Mutating a minibinder against a Burkholderiaceae HEPN domain-containing protein

Target, a HEPN domain-containing protein from Burkholderiaceae: MFPLPLTKHLSDMLNAGFVRKTPFAANNAVQFRRNTASFLQAAKDDRHAPLVRYANAYEAVHALAVGFVYLYGLAPGGGDGHRVKVIGTLLDHLKPDLDLDDRSEIEYATRQRNQKIYESPAPPPSVKAVDDLIMSVSSVEALVKKRYAVWYALSVDKS

Starting binder: MSKKEQLEELEKLVDELEELLDKSDDEEADKKLEELMNKIFFIMFSLEQNGAEDNPEIKEILDKNIDRFVKLFERYQDRKERRQ

A model of the two together, with the target as the first chain:
């Protein structure tokens, strides 16, 4: 079910247990892209509180990263830190073209999400922080769309 | 398998997908359709990632069959939604 060989990085991730092999279905690949779009649309909806918008922007890039590894017949592995590793895998894959500021913004958001889950309440993110994250996630998606045009062509949404 | 052989296989599978969609509208056909769609996806993905777009003749054939597949994929999704 894997007509393309894994990159060295993806093989290393598989061997380390951060991702696992999973059966492929084209419908699932389309759904991960649609999930990314839905989360990003929700993040752009300024009727919602900044905290909710920021969380949705983070979930968009996470869904994109899960979809990316899924194109190679992989899914996130179990255990702590799998979100960080899967997102990191996508960002590493884009490395020559990915702006370091965009990478840093997404990595910061990953840490903020983890802290808010396990620590006392913190102030909500500013509107600027939300907009900056949305911009960085959109930049990552543009790079993915350019490299994986087939994947994006299949995500026909009649709405 | 060479890029030309992959394009020939792609066209054959897209033809089979179209034929099966035209002939059948039941759950047994859905399983076969999904298997075909997975094979087609992986061939198109393989061609894209291996630089098929660098050769204009190959790119033209690939783009034509991507357009065909996208339309057939949409037909399948629409009929599956109508059953629900």
């Amino acid at each position: 079910m894997f007509p393309l060989p894994l990159t060295k990085h993806l093989s290393d991730m598989l061997n380390a247990g951060f991702v696992r092999k999973t059966p492929f279905a084209a419908n699932n690949a389309v759904q991960f892209r649609r999930n990314t779009a839905s989360f990003l649309q929700a993040a752009k909806d300024d009727r919602h509180a900044p905290l909710v918008r920021y969380a949705n922007a983070y979930e968009a890039v996470h869904a994109l990263a899960v979809g990316f590894v899924y194109l190679y017949g992989l899914a996130p592995g179990g255990g702590d830190g799998h979100r960080v590793k899967v997102i990191g895998t996508l960002l590493d894959h884009l490395k020559p073209d990915l702006d370091l500021d965009d990478r840093s913004e997404i990595e910061y958001a990953t840490r903020q999400r983890n802290q808010k889950i396990y620590e006392s309440p913190a102030p909500p993110p500013s509107v600027k922080a939300v907009d900056d994250l949305i911009m960085s996630v959109s930049s990552v998606e543009a790079l993915v769309k350019k490299r994986y045009a087939v994947w994006y062509a299949l995500s026909v949404d009649k709405s | 398998m060479s890029k030309k052989e992959q394009l020939e296989e792609l066209e054959k599978l897209v033809d089979e997908l179209e034929e099966l969609l035209d002939k059948s509208d039941d759950e047994e056909a859905d399983k076969k359709l999904e298997e075909l769609m997975n094979k087609i996806f992986f061939i198109m993905f393989s061609l894209e990632q291996n630089g098929a777009e660098d050769n204009p003749e190959i790119k033209e054939i690939l783009d034509k069959n991507i357009d065909r597949f996208v339309k057939l994929f949409e037909r399948y999704q629409d009929r599956k939604e109508r059953r629900q």

All structures and binding effects here were computed, so each is a prediction rather than a measurement.

1. F69L+F73Y changed two aromatics on binder helix 3. F69 had rested against target L154, and F73 against target N27, V30 and L154. Predicted binding strength seemed about level with the starting design, which remained the incumbent. L69 still reached target L154, while Y73 gave up that contact and hydrogen-bonded to target N27, as did binder Y76. The new polar bonds may have only offset the lost packing.

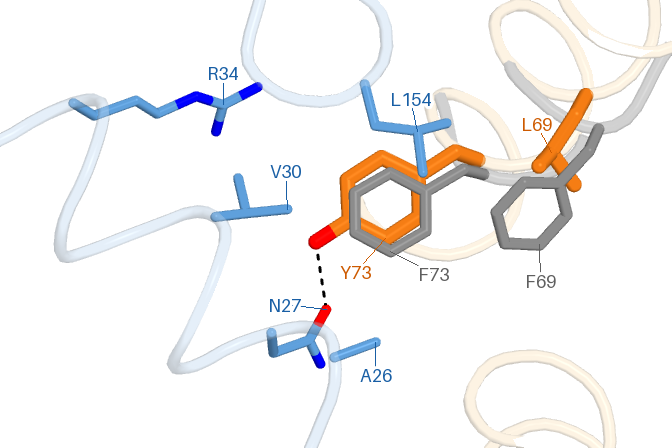
F73Y and F69L, with old side chains in gray, new ones in orange, and target N27, V30 and L154 among the residues in blue. Dashes in these pictures mark polar contacts in a single prediction; the discussion ignores those that don't recur across predictions.

2. M44S+F69P+F73I altered the same two aromatics along with M44 on helix 2, which had touched target V150. The change was predicted to decrease affinity sharply and was discarded. No reliable placement on the target emerged. Proline probably disrupted helix 3, and the other two mutations removed nonpolar surface, but their effects could not be separated.

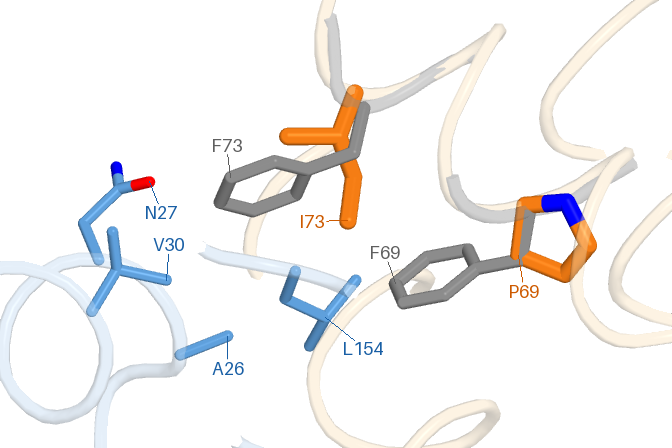
F73I and F69P, overlaid on the incumbent's pose near target N27, V30 and L154.

3. F45V+Q49W lay on helix 2. F45 had nestled among target L4, L71, Y72 and Y148, while Q49 had touched target L4 and Y148 and hydrogen-bonded to the backbone of target R147. The modeled complex suggested looser binding than the incumbent's, and the pair was dropped. V45 no longer reached target L71 or Y72, and W49 exchanged the glutamine's contacts for target H93. Reduced packing and the missing backbone bond were both plausible costs.

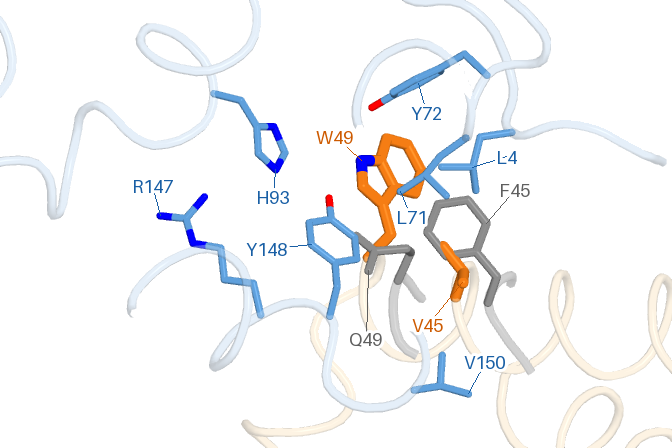
F45V and Q49W with target L4, L71, Y72, H93, R147 and Y148.

4. N38I+Q49D replaced two amides on helix 2, both bonded to the target backbone: N38 at target F24 and A26, and Q49 at target R147. According to the prediction, this variant bound far worse than the incumbent, and it was rejected. Its position on the target was uncertain. An isoleucine side chain cannot hydrogen-bond, and aspartate is shorter than glutamine and lacks its donor group, so both attachments may have failed.

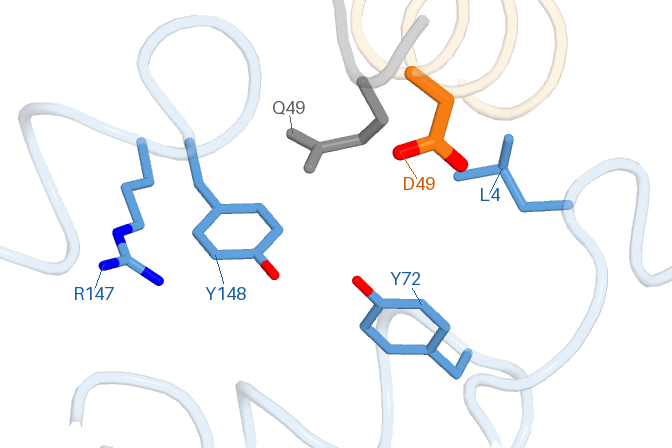
Q49D, superimposed on the incumbent's pose beside target L4, R147 and Y148.

5. M44L+Q77E involved the helix 2 methionine against target V150 and a helix 3 glutamine that had hydrogen-bonded to target N27. The computed verdict was an improved binder, which became the incumbent. L44 preserved the contact with target V150, and E77 formed a salt bridge with target R34. The new charge pair was a likely contributor, although neither mutation was tested alone.

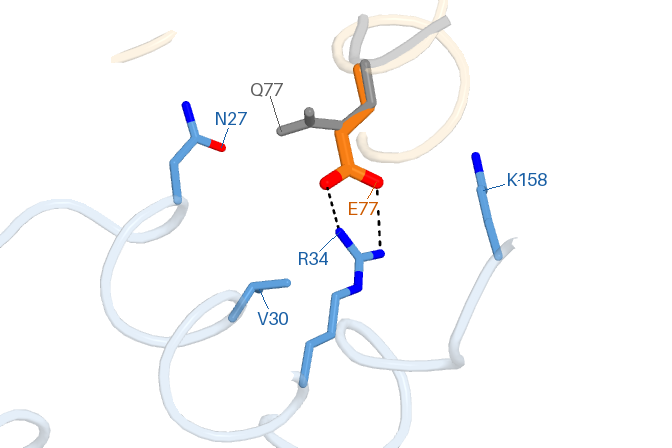
Q77E with target N27, V30, R34 and K158.

6. N38D+F73Y revisited the asparagine bonded to the backbone of target F24 and A26, and the phenylalanine then lying against target A26, N27, V30 and L154. Predicted binding strength seemed higher than for the incumbent, so both mutations were carried forward. D38 touched target A25 and kept the bond to target A26, consistent with a carboxylate accepting from a backbone NH. Binder Y73 and Y76 both hydrogen-bonded to target N27. Those two bonds had brought no net gain in variant 1, so the difference may have come from D38, from retaining F69, or from the altered background.

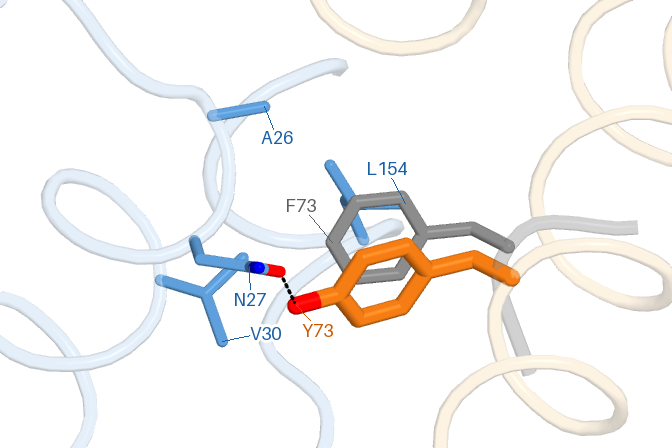
F73Y beside target A26, N27, V30 and L154.

7. E8D+F42I+F45L combined a helix 1 site lacking any lasting target contact with two aromatics on helix 2. F42 had covered target P3 and F24, and F45 had met target L4, L71, Y72 and Y148. The change increased predicted affinity, and all three mutations entered the incumbent. I42 kept both partners, L45 touched target L4 and V150, and binder F41, E48 and E81 gained contacts with target A29, A149 and K158, respectively. Smaller hydrophobic side chains may have let the binder settle more closely.

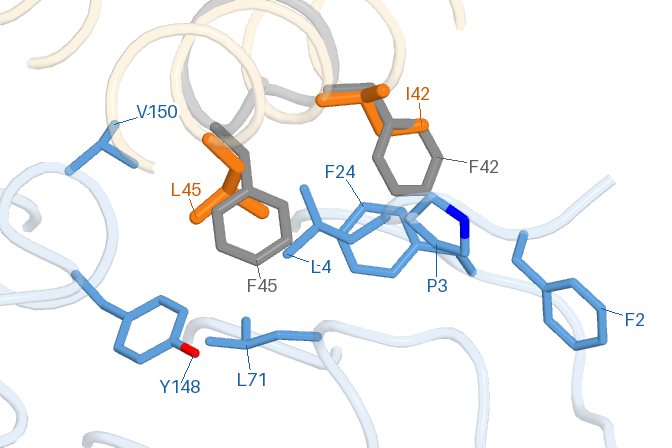
F45L and F42I with target P3, L4, F24, L71, Y148 and V150.

8. F41R+L44F changed the middle of helix 2. F41 had been surrounded by target F24, A26, A29, L71, V150 and W151, and L44 had leaned on target V150. Modeling suggested much looser binding than the incumbent's, and neither mutation was kept. No dependable complex was obtained. Burying a charged arginine in a nonpolar pocket would probably be costly, though the bulkier F44 could also have interfered.

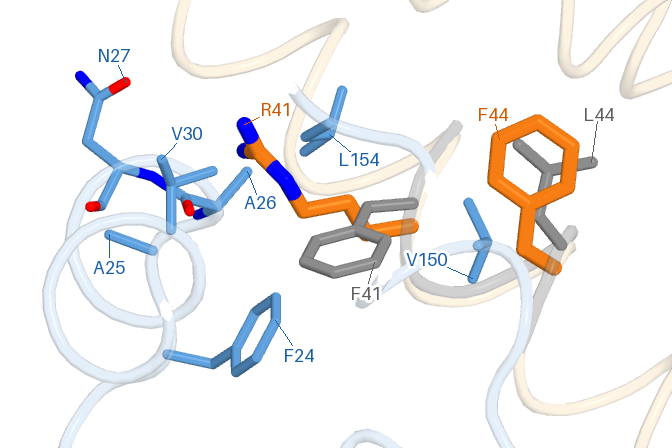
F41R and L44F, placed on the incumbent's pose near target F24, A26, V150 and L154.

9. L44M+V70E restored the methionine facing target V150 and put a charge on helix 3, where V70 had touched target A153 and L154. According to the prediction, the variant bound about as well as the incumbent, which was retained. Both new residues kept the old partners, perhaps because these sites were open enough for glutamate to pack its carbons while leaving its charge in water. The tolerated reversal also hinted that M44L had mattered little in variant 5.

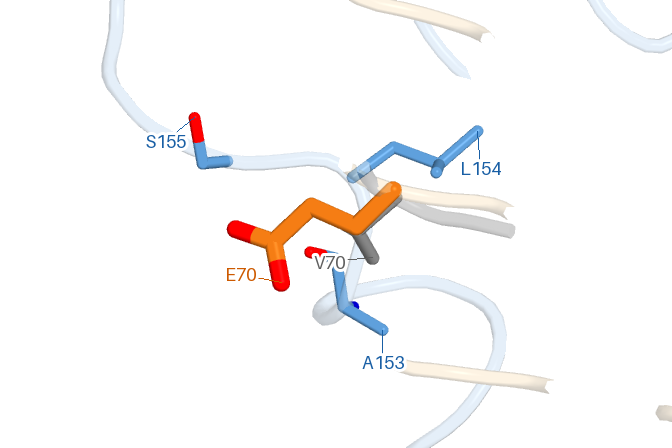
V70E next to target A153, L154 and S155.

10. F41Y+E48D added a hydroxyl to the ring in the nonpolar pocket and shortened a helix 2 glutamate. E48 had lain along target Y148, A149 and V150, hydrogen-bonding to the backbone of the last two. The computed verdict was a severely impaired binder, which was set aside. The binder shifted, neither new residue held a stable contact, and binder Y76 and E81 lost their links to target N27 and K158. Either the hydroxyl disturbed the pocket or aspartate fell short of the backbone, it appeared, or both.

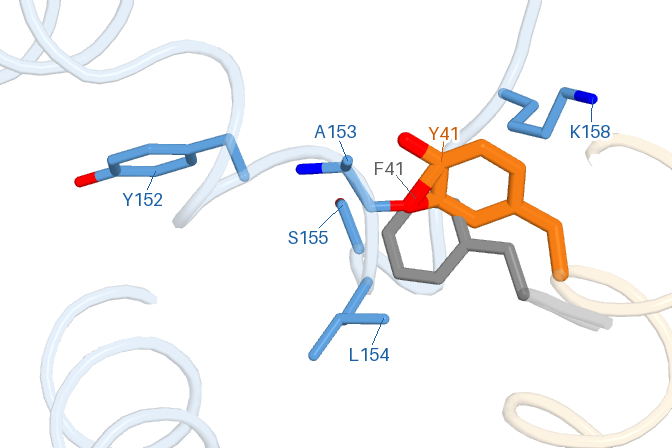
F41Y, with the incumbent overlaid on the variant's pose, near target Y152, A153, L154, S155 and K158.

11. M37S+F41L reduced two helix 2 side chains: M37, which had only grazed target A26 and N27, and the pocket residue F41. Modeled binding strength seemed roughly unchanged, and the incumbent stood. S37 still brushed target A26. L41 kept target F24, A26 and V150 and added L154, but lost A29, L71 and W151. A smaller hydrophobic residue apparently filled enough of the pocket.

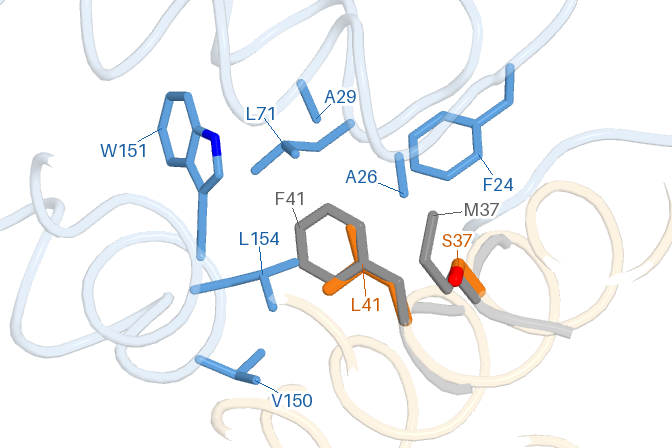
F41L and M37S with target F24, A26, A29, L71, V150, W151 and L154.

12. E34D+F41Y again replaced the pocket phenylalanine with tyrosine, this time with a helix 2 mutation where E34 had skimmed target N27. The change did not appreciably alter predicted affinity and was not adopted. D34 remained marginal, and Y41 sat against target F24, A26, A29 and V150. Since tyrosine could be accommodated, E48D became the likelier cause of the loss in variant 10.

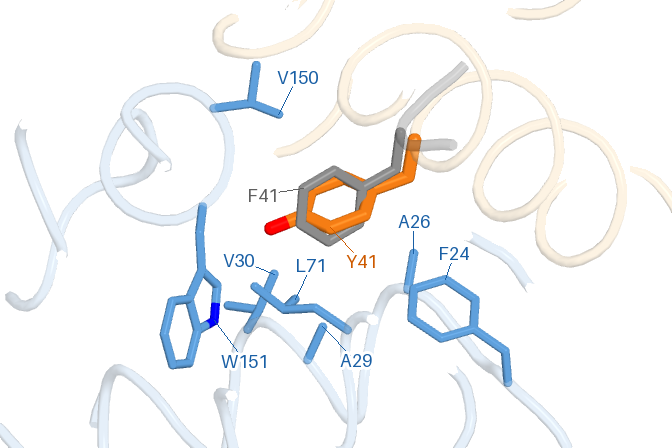
F41Y among target F24, A26, A29, L71, V150 and W151.

13. D38Y+F41M replaced the aspartate that had touched target A25 and bonded to the backbone of target A26, together with the pocket phenylalanine. The model suggested greatly loosened binding, so the incumbent was kept. The variant could not be placed with any certainty. Because position 41 had accepted leucine and tyrosine, suspicion fell mainly on a large ring at position 38 crowding the target backbone, though methionine was not cleared.

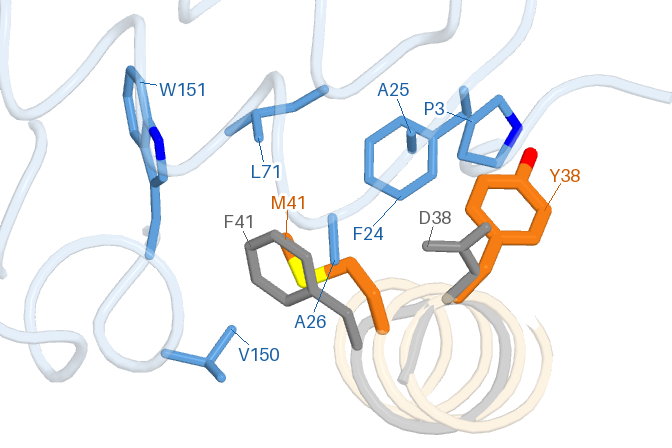
F41M and D38Y, set onto the incumbent's pose near target F24, A25, A26 and L71.

14. F41D+Q49H+E77A changed the pocket residue, the glutamine bonded to the backbone of target R147, and the glutamate paired with target R34. The variant was predicted to bind far worse than the incumbent and was discarded. No trustworthy binding mode was found. A carboxylate in the nonpolar pocket was a probable cause, possibly compounded by the loss of both polar links.

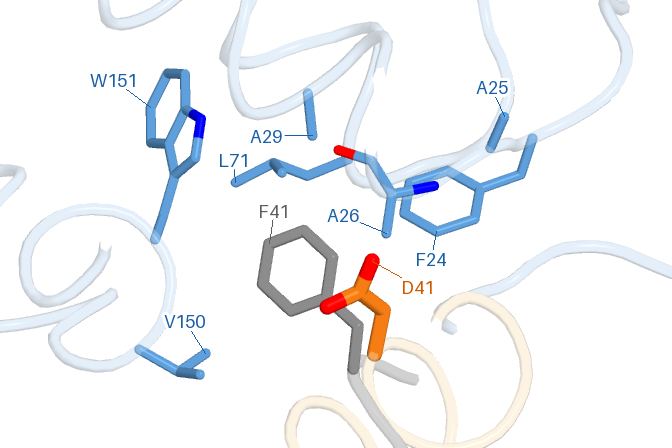
F41D, superimposed on the incumbent's pose among target F24, A26, L71, V150 and W151.

15. K3F+S46Q+E74K spanned three helices. K3 on helix 1 had made no persistent contact, while S46 on helix 2 and E74 on helix 3 had just brushed target L4 and S155, respectively. The computed verdict was an improved binder, and it became the incumbent. Q46 hydrogen-bonded to the backbone of target P3, whereas F3 and K74 held no stable contacts. Glutamine's longer reach offered the most direct explanation, but indirect effects of the other two mutations remained possible.

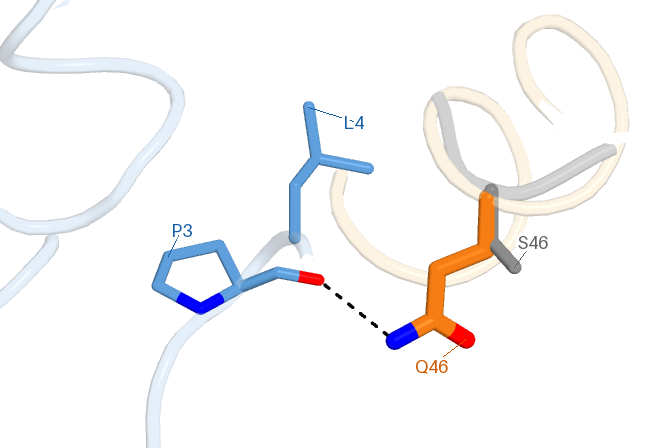
S46Q beside target P3 and L4.

Variant 15 was the best design overall. It carried K3F+E8D+N38D+F42I+M44L+F45L+S46Q+F73Y+E74K+Q77E, had a confidently modeled interface, and was predicted to bind far better than the start.

Final binder: MSFKEQLDELEKLVDELEELLDKSDDEEADKKLEELMDKIFIILLQLEQNGAEDNPEIKEILDKNIDRFVKLYKRYEDRKERRQ

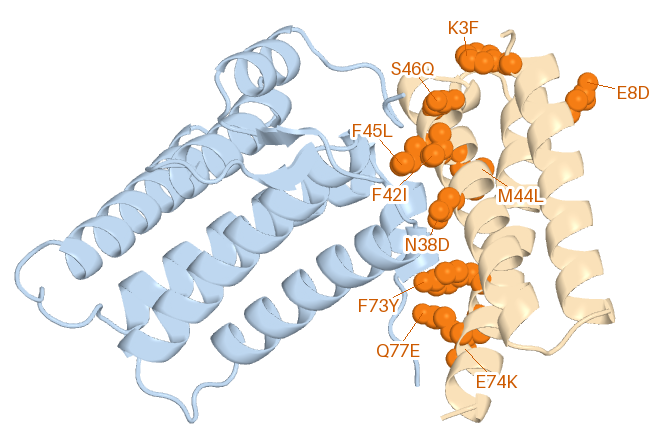
The final complex, with the target in pale blue, the binder in pale orange, and side chains that differ from the start as orange spheres.

The predictions favored a hydrophobic center on binder helix 2, with F41 in the pocket lined by target F24, A26, A29, L71, V150 and W151. Leucine or tyrosine was tolerated there, and medium-sized aliphatic residues suited binder positions 42, 44 and 45. Around this center, they favored polar side chains of the appropriate length to bond to the target backbone: binder D38 to target A26, Q46 to target P3, E48 to target A149 and V150, and Q49 to target R147. On helix 3, the favored arrangement put nonpolar surface against target V150, A153 and L154, binder Y73 and Y76 at target N27, and binder E77 and E81 opposite target R34 and K158.

The disfavored mutations were all seen in combinations, so individual blame was inferred. On that evidence, the predictions argued against a charge at binder position 41, a bulky or nonpolar residue at 38, a shorter acid at 48, replacement of the glutamine at 49, and proline within helix 3.